# Interface substitutions in a minibinder against adenosylmethionine decarboxylase

The target was adenosylmethionine decarboxylase from Bacteroidota.

Target sequence, possibly a single domain: MNYTPGLHVLAEISTDATHLLADYAPLRQFYAERIGAYGLQAVGEVFHPFEGGGFTGVICLTESHLAVHTWPEFGLLTFDVYLSNFRRVNDGKARHLLEDTLSFFKATRYTSHEVRR

Starting binder sequence: GVSEELRARVLARLFAALPESFKELVVGEDGEEDEGKISRAEYEAAATAIVDDGVERKKERTGLEDEELEITEEEMLNLVVTLKAYLARMRNQ

The two are predicted to dock like this:
């Protein structure tokens, strides 16, 4: 069996709804639901709030990860998701997680990149 | 542009919405040198810049004139969150 590269989707996302960038609890609940809906499995997570607002969130998935870093003072977050393609192709789920994230944060614009690895 | 009347109205709401306990923690008293706090002038300048930016962005998004433009409660919350984050960053310089 040959190794099939996974898809790493990276994005810089802007939003006017900066209150969504301050409190991680709604995002944590949102991702738990979406991860479940896609048949993915979270095996651990860390969400860390910073003084004054903003947070870092990292979710460890089986063979994979999702991370978010927010900057309310810039109306900005960085997002990345890597999903392995070991047992099945997960590229669509990775792209859908970006779309879900854009929707959750009410994105006004974004840039994204895809990397095979 | 943002008219002075609209700016003043939105600023008054923003100043009232920012928790007093937060202001006491990060903003120095007028005329005081207080290590680890920002000056009253810096606080007011930051708030003004954030209001002007938020109003300008809403005007661009909606096409409304200053007389027609209202800042919703959610939009005010966004201004509060942005200002708090900005002040926390300034304080740590």
């Amino acid at each position: 069996m040959n190794y099939t590269p996974g898809l790493h989707v990276l994005a810089e996302i802007s939003t006017d709804a900066t209150h969504l960038l301050a409190d991680y609890a709604p995002l944590r609940q949102f991702y738990a639901e979406r991860i479940g809906a896609y048949g993915l499995q979270a095996v651990g997570e860390v969400f860390h709030p910073f003084e004054g607002g903003g947070f870092t969130g990292v979710i460890c998935l089986t063979e994979s990860h999702l991370a978010v870093h927010t900057w309310p003072e810039f109306g900005l977050l960085t997002f990345d998701v890597y999903l392995s393609n070991f047992r099945r192709v997960n590229d669509g789920k990775a792209r859908h997680l970006l779309e879900d994230t854009l929707s959750f944060f009410k994105a006004t614009r974004y840039t994204s990149h895809e990397v095979r690895r | 542009g943002v008219s002075e009347e609209l700016r003043a109205r939105v600023l008054a709401r923003l100043f009232a919405a920012l928790p007093e306990s937060f202001k006491e923690l990060v903003v120095g008293e007028d005329g005081e040198e207080d290590e680890g706090k920002i000056s009253r002038a810096e606080y007011e300048a930051a708030a003004t810049a954030i209001v002007d930016d938020g109003v300008e962005r809403k005007k661009e998004r909606t096409g409304l004139e200053d007389e027609e433009l209202e800042i919703t409660e959610e939009e005010m919350l966004n201004l509060v969150v942005t200002l708090k984050a900005y002040l926390a960053r300034m304080r740590n310089q």

All structures and effects on binding were computational predictions, and none was measured.

## Helix 4 near target His19

The first trial put isoleucine in place of Val81, a residue of binder helix 4 that rested against target Thr18 and His19. The substitution was a heavy loser for predicted binding, and the starting design remained the baseline. The variant could not be placed reliably on the target. Isoleucine is only one methylene group larger than valine, so this site may have had little room to spare.

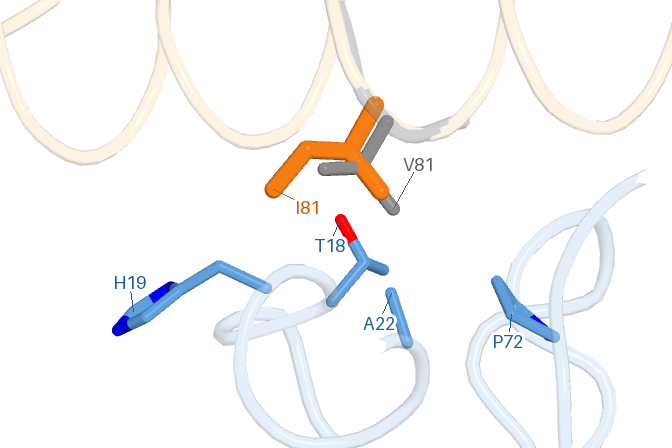
Isoleucine in place of binder Val81 near target Thr18, His19, Ala22 and Pro72, with the old side chain in gray, the new one in orange and target residues in blue. These views use one predicted model apiece and draw its polar contacts as dashes; the text follows the consensus of the predictions, so the two can differ.

The second trial put aspartate in place of binder Glu74, which lay against target His19 and formed a salt bridge with target Lys106. The predicted outcome for engagement of the target was a large loss, and no dependable binding arrangement emerged. Because aspartate preserves the negative charge on a shorter side chain, the reach of the glutamate probably mattered.

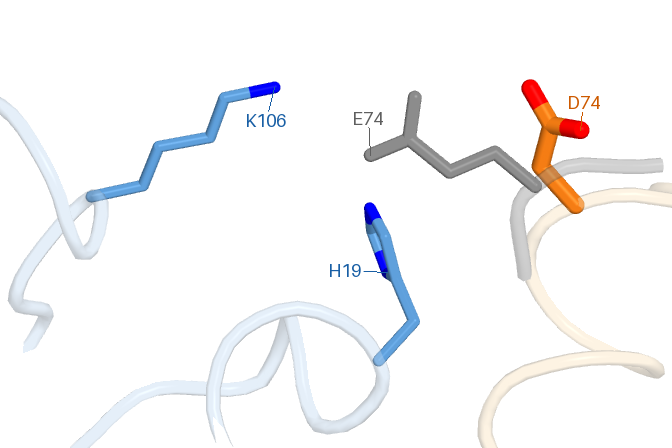
Aspartate in place of binder Glu74, with target His19 and Lys106.

## Along the length of helix 4

Trial 3 introduced proline in place of binder Ala88, which only grazed target Glu51 and Gly52. Against the target, the Pro88 form was predicted to perform far worse than the baseline, and its position in the complex was uncertain. Proline lacks the amide hydrogen needed for helical hydrogen bonding and may have distorted the helix that supplied most of the interface.

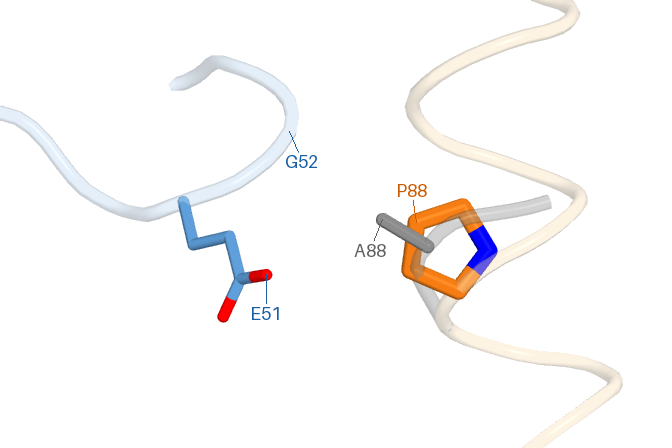
Proline in place of binder Ala88, overlaid on the earlier design's pose, with target Glu51 and Gly52.

Trial 4 combined methionine in place of binder Ala85 with lysine in place of Arg89. The alanine sat against target Pro72 and Glu73, while the arginine lay along target Glu73 and Phe74 and formed a salt bridge with the former. The pair lost by a wide margin in predicted binding and yielded no trustworthy complex. Methionine may have crowded a close contact, or lysine may have been a poor substitute for the flat guanidinium group of arginine, but the effects were not separated.

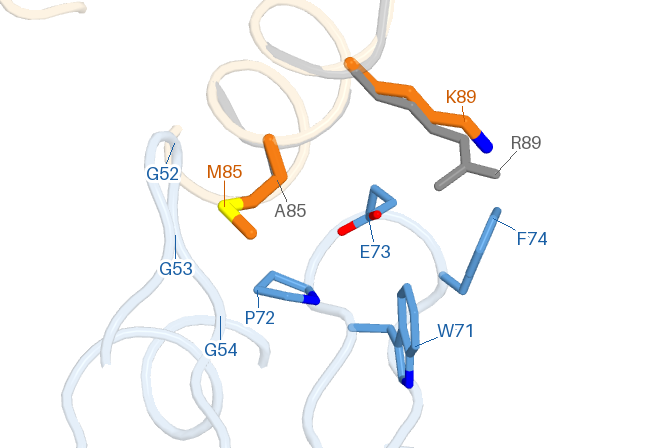
Methionine and lysine in place of binder Ala85 and Arg89, overlaid on the earlier pose, with target residues including Trp71, Pro72, Glu73 and Phe74.

In trial 5, the binder received methionine in place of Lys84 and proline in place of Tyr86. The old residues had made only glancing contact with target Gly52 and Glu73, respectively. The computed outcome for target engagement was a large loss, with no well-defined binding mode. Disruption of the helix by proline was a plausible cause, although removal of the lysine charge could also have contributed.

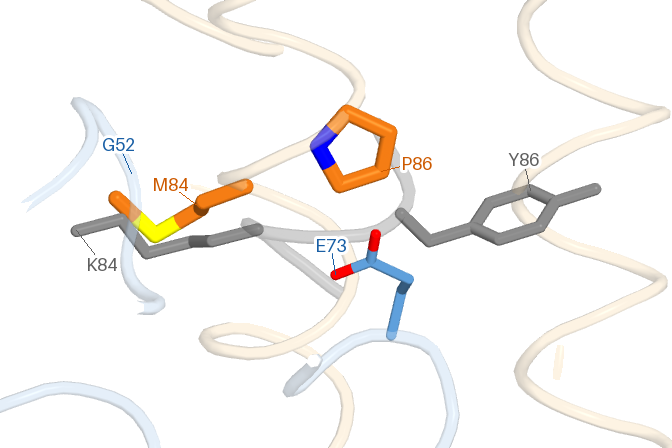
Methionine and proline in place of binder Lys84 and Tyr86, with target Gly52 and Glu73.

Trial 6 put lysine in place of binder Glu74, the partner of target His19 and Lys106, and threonine in place of binder Asn78. The asparagine hydrogen-bonded to the backbone of target Asp16, Thr18 and His19, touched Ala17, and also bonded to Thr18 through its own backbone. This form performed far worse than the baseline in the predictions, and its contacts could not be assigned. Lysine may have repelled target Lys106, and threonine lacks the amide that suits asparagine to bonding with a backbone. Either change might have been sufficient.

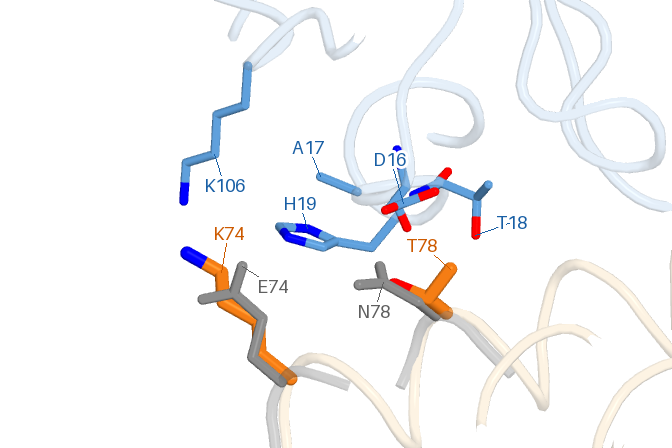
Lysine and threonine in place of binder Glu74 and Asn78, overlaid on the earlier pose, with target Asp16, Ala17, Thr18, His19 and Lys106.

Trial 7 paired arginine in place of binder Glu74, which contacted target His19 and Lys106, with serine in place of binder Tyr86, which brushed target Glu73. The combination was a heavy loser for modelled binding and gave no credible placement on the target. A positive charge facing target Lys106 was again a likely liability, although the contribution of the serine was unknown.

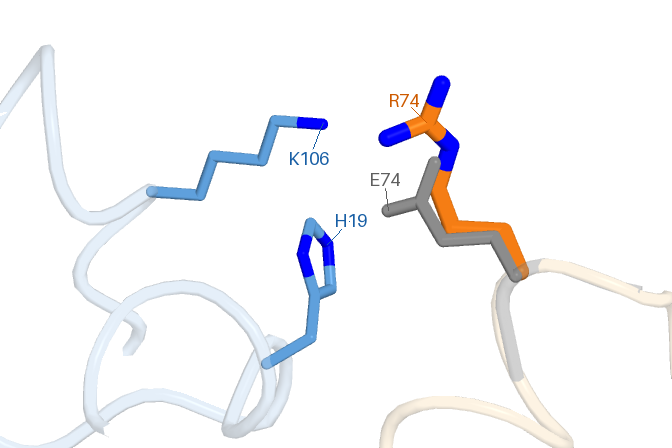
Arginine in place of binder Glu74, overlaid on the earlier pose, with target His19 and Lys106.

Trial 8 tested valine in place of binder Ala88, whose methyl group scarcely reached target Glu51 and Gly52. The predicted outcome for engagement was an improvement, and the variant became the baseline. Val88 now sat against both target residues. Its branched side chain probably filled a gap beside this target loop, where glycine leaves the backbone accessible.

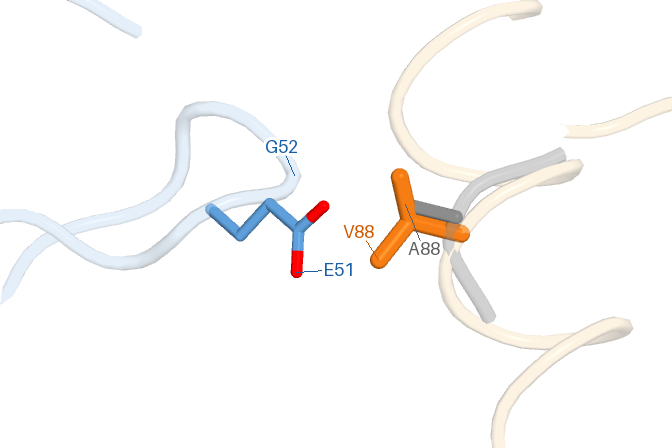
Valine in place of binder Ala88, with target Glu51 and Gly52.

On that background, trial 9 put valine in place of binder Tyr86, which made only marginal contact with target Glu73. Against the target, the Val86 form was predicted to perform better than the baseline, and both valines were carried forward. Despite being smaller, the new side chain made fuller contact with Glu73. A compact nonpolar group may have fitted against the aliphatic part of the glutamate more easily than the aromatic ring had.

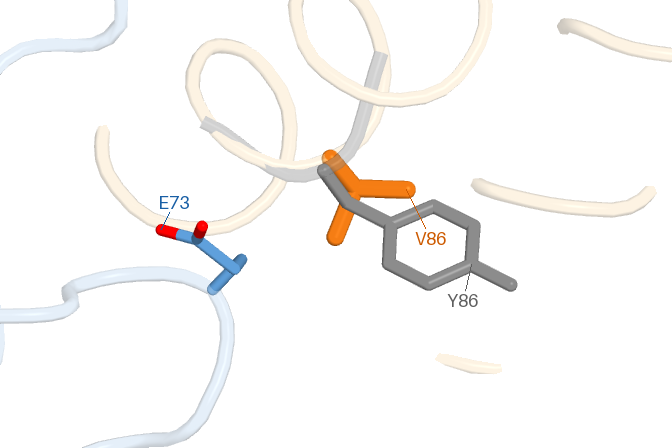
Valine in place of binder Tyr86, with target Glu73.

## Helices 3 and 4 around the target's acidic residues

Trial 10 put tyrosine in place of Arg57, a residue of binder helix 3 that formed a salt bridge with target Asp16. The substitution lost heavily in predicted binding and left the geometry of the complex unresolved. A neutral ring cannot replace an ion pair, which suggested that this position needed a positive charge within reach of the aspartate.

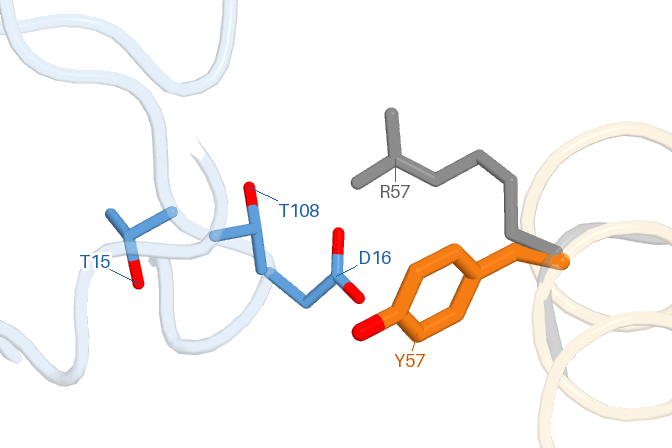
Tyrosine in place of binder Arg57, overlaid on the earlier pose, with target Thr15, Asp16 and Thr108.

Trial 11 introduced histidine in place of Arg61 on binder helix 3 and lysine in place of Arg91 on helix 4. These arginines formed salt bridges with target Asp16 and Glu51, respectively. The computed outcome for engagement was a loss, and neither substitution was kept. His61 had no persistent contact with the target, whereas Lys91 preserved the bridge to Glu51. The shorter, mostly neutral histidine thus made the more visible difference, but a less favorable pairing by lysine could not be excluded.

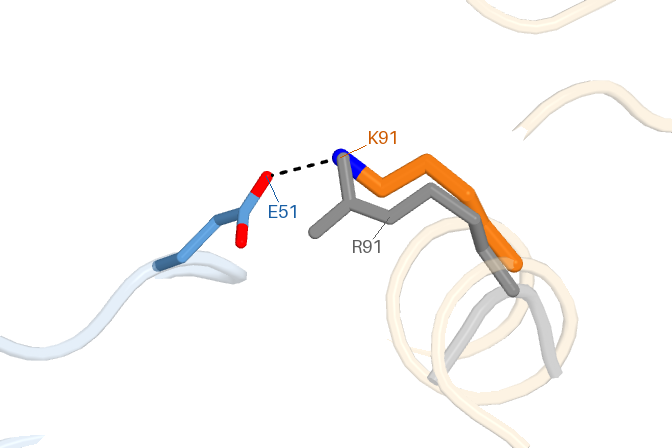
Lysine in place of binder Arg91, with target Glu51.

Trial 12 restored alanine in place of binder Val88, which rested on target Glu51 and Gly52. The Ala88 form performed worse than the baseline in the predictions, so valine was retained. The contacts with both target residues became marginal again. This reversal supported the inference that the added bulk of valine was useful, whether position 86 held tyrosine or valine.

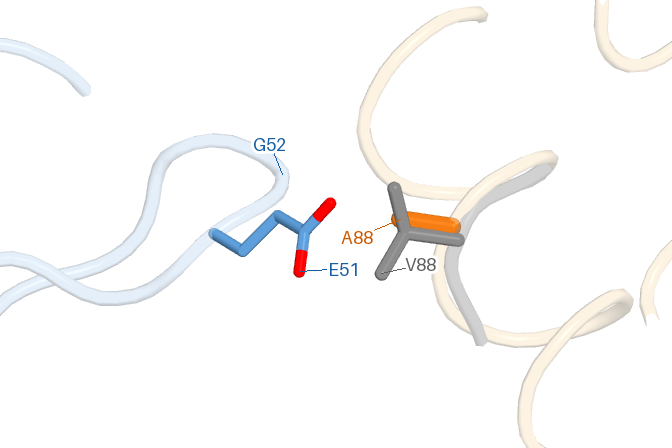
Alanine in place of binder Val88, with target Glu51 and Gly52.

Trial 13 tested histidine in place of binder Arg89, which formed a salt bridge with target Glu73 and lay against target Phe74. Histidine was a loser for predicted binding by a wide margin, and no reliable complex was obtained. It was probably too short and too weakly charged to serve both the acid and the aromatic ring. Unlike trial 4, this trial isolated position 89 as sensitive in its own right.

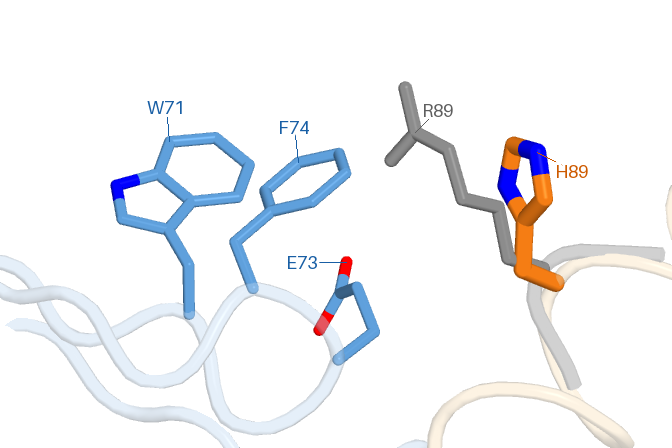
Histidine in place of binder Arg89, overlaid on the earlier pose, with target Trp71, Glu73 and Phe74.

In trial 14, binder helix 4 received aspartate in place of Thr82 and arginine in place of Lys84. The threonine hydrogen-bonded to target Thr18, and the lysine skimmed target Glu51 and Gly52. The predicted outcome for engagement was a large loss, with no convincing orientation on the target. Exchanging a hydroxyl for a carboxylate may have disturbed the hydrogen bond or partly buried a charge, although the arginine could also have been responsible.

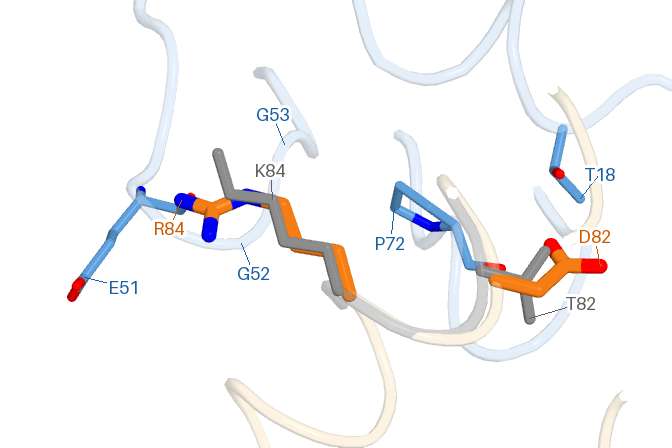
Aspartate and arginine in place of binder Thr82 and Lys84, overlaid on the earlier pose, with target Thr18, Glu51, Gly52, Gly53 and Pro72.

## Helix 3 and the periphery of the interface

Trial 15 put proline in place of Gly28, in a binder loop, and tyrosine in place of Gly54, on binder helix 3. Neither glycine had a consistent contact with the target. This form was predicted to perform better than the baseline, and both substitutions were carried forward. Tyr54 lay against target Asp16, Pro28 made no lasting contact, and the salt bridge between binder Arg61 and Asp16 disappeared. The new aromatic contact may have outweighed that loss, or the replacement of flexible glycines may have steadied the binder. Neither substitution could be credited alone.

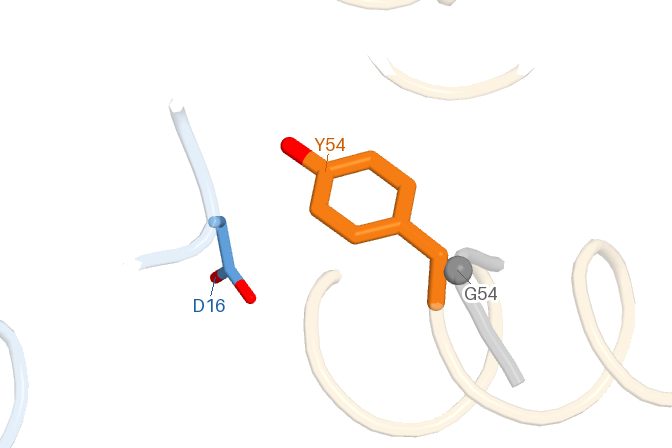
Tyrosine in place of binder Gly54, with target Asp16.

Trial 16 put glutamate in place of Asp34, a binder loop residue with no sustained target contact. The substitution was a loser for predicted binding and was not retained. Glu34 likewise made no regular contact with the target, so the contacts did not explain the result.

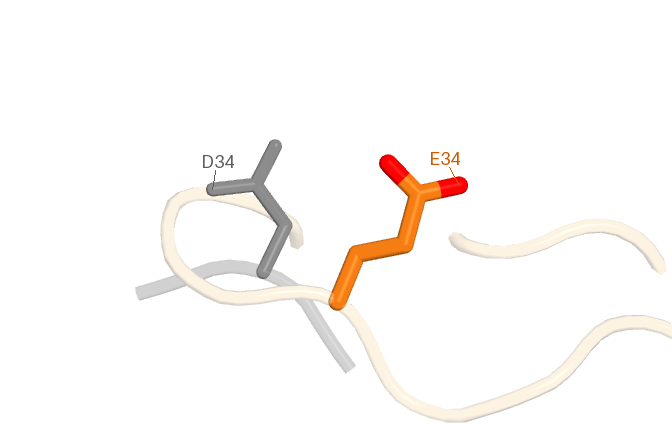
Glutamate in place of binder Asp34, with no target residue close enough to be drawn.

Trial 17 put alanine in place of Glu60, a residue of binder helix 3 that did not consistently touch the target. The predicted outcome for engagement was essentially no change, and the baseline kept its glutamate. Ala60 gained no stable contact, consistent with a position that contributed little to the interface.

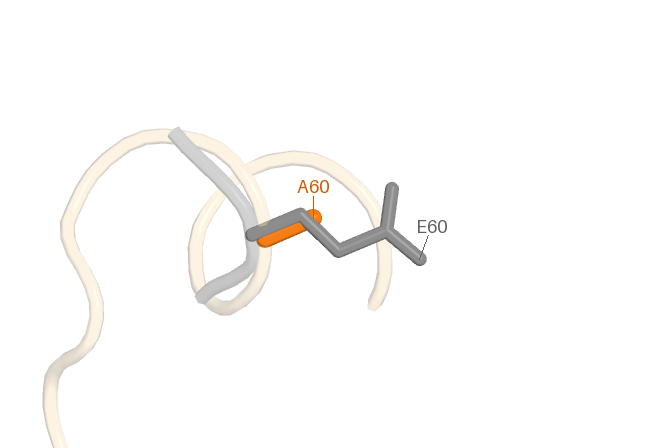
Alanine in place of binder Glu60, with no target residue near enough to be shown.

## The interface as a whole

The best design was that of trial 15, which differed from the start by Pro28, Tyr54, Val86 and Val88. It was predicted to engage the target far better than the starting design, and its interface was modelled with confidence.

Final binder sequence: GVSEELRARVLARLFAALPESFKELVVPEDGEEDEGKISRAEYEAAATAIVDDYVERKKERTGLEDEELEITEEEMLNLVVTLKAVLVRMRNQ

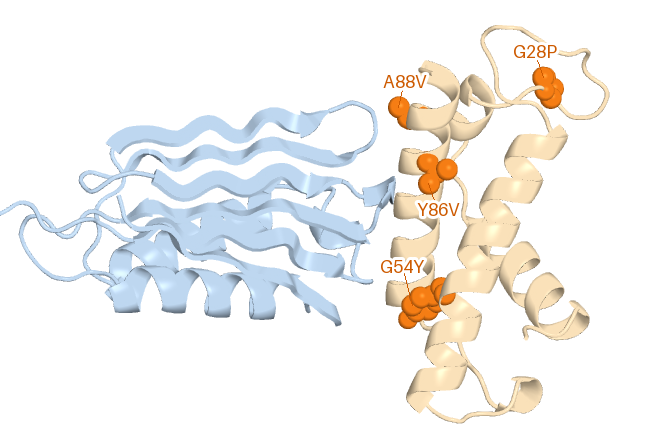
The whole final complex, with the target in pale blue, the binder in pale orange and the side chains that differ from the start as orange spheres.

The predictions favored an interface carried mainly by an unbroken helix 4. Along one stretch, binder Asn78 offered an amide to the backbone of target Asp16, Thr18 and His19, and binder Thr82 offered a hydroxyl to Thr18. Both were altered only in paired substitutions, so their individual importance remained an inference. Nonpolar binder Leu77 and Val81 covered target His19, with valine preferred to isoleucine at position 81, and binder Glu74 supplied an acid long enough to reach target Lys106.

Farther along the helix, the favored binder side chains were compact and nonpolar: Ala85 against target Pro72 and Glu73, Val86 against Glu73, and Val88 against Glu51 and Gly52. Each of these valines improved predicted binding as a single substitution. Binder arginines at positions 57, 89 and 91 paired with target Asp16, Glu73 and Glu51, respectively, with the clearest evidence for Arg57 and Arg89. Binder Tyr54 added a contact with Asp16, although its benefit was not separated from that of Pro28.

The predictions disfavored a shorter acid at binder position 74 and the loss of positive charge at position 57 or 89. Every variant with a basic residue at position 74 or a proline in helix 4 was also predicted to bind far worse. Overall, they favored preserving the polar contacts of helix 4 and Arg57 while fitting modest nonpolar side chains where the binder only grazed the target.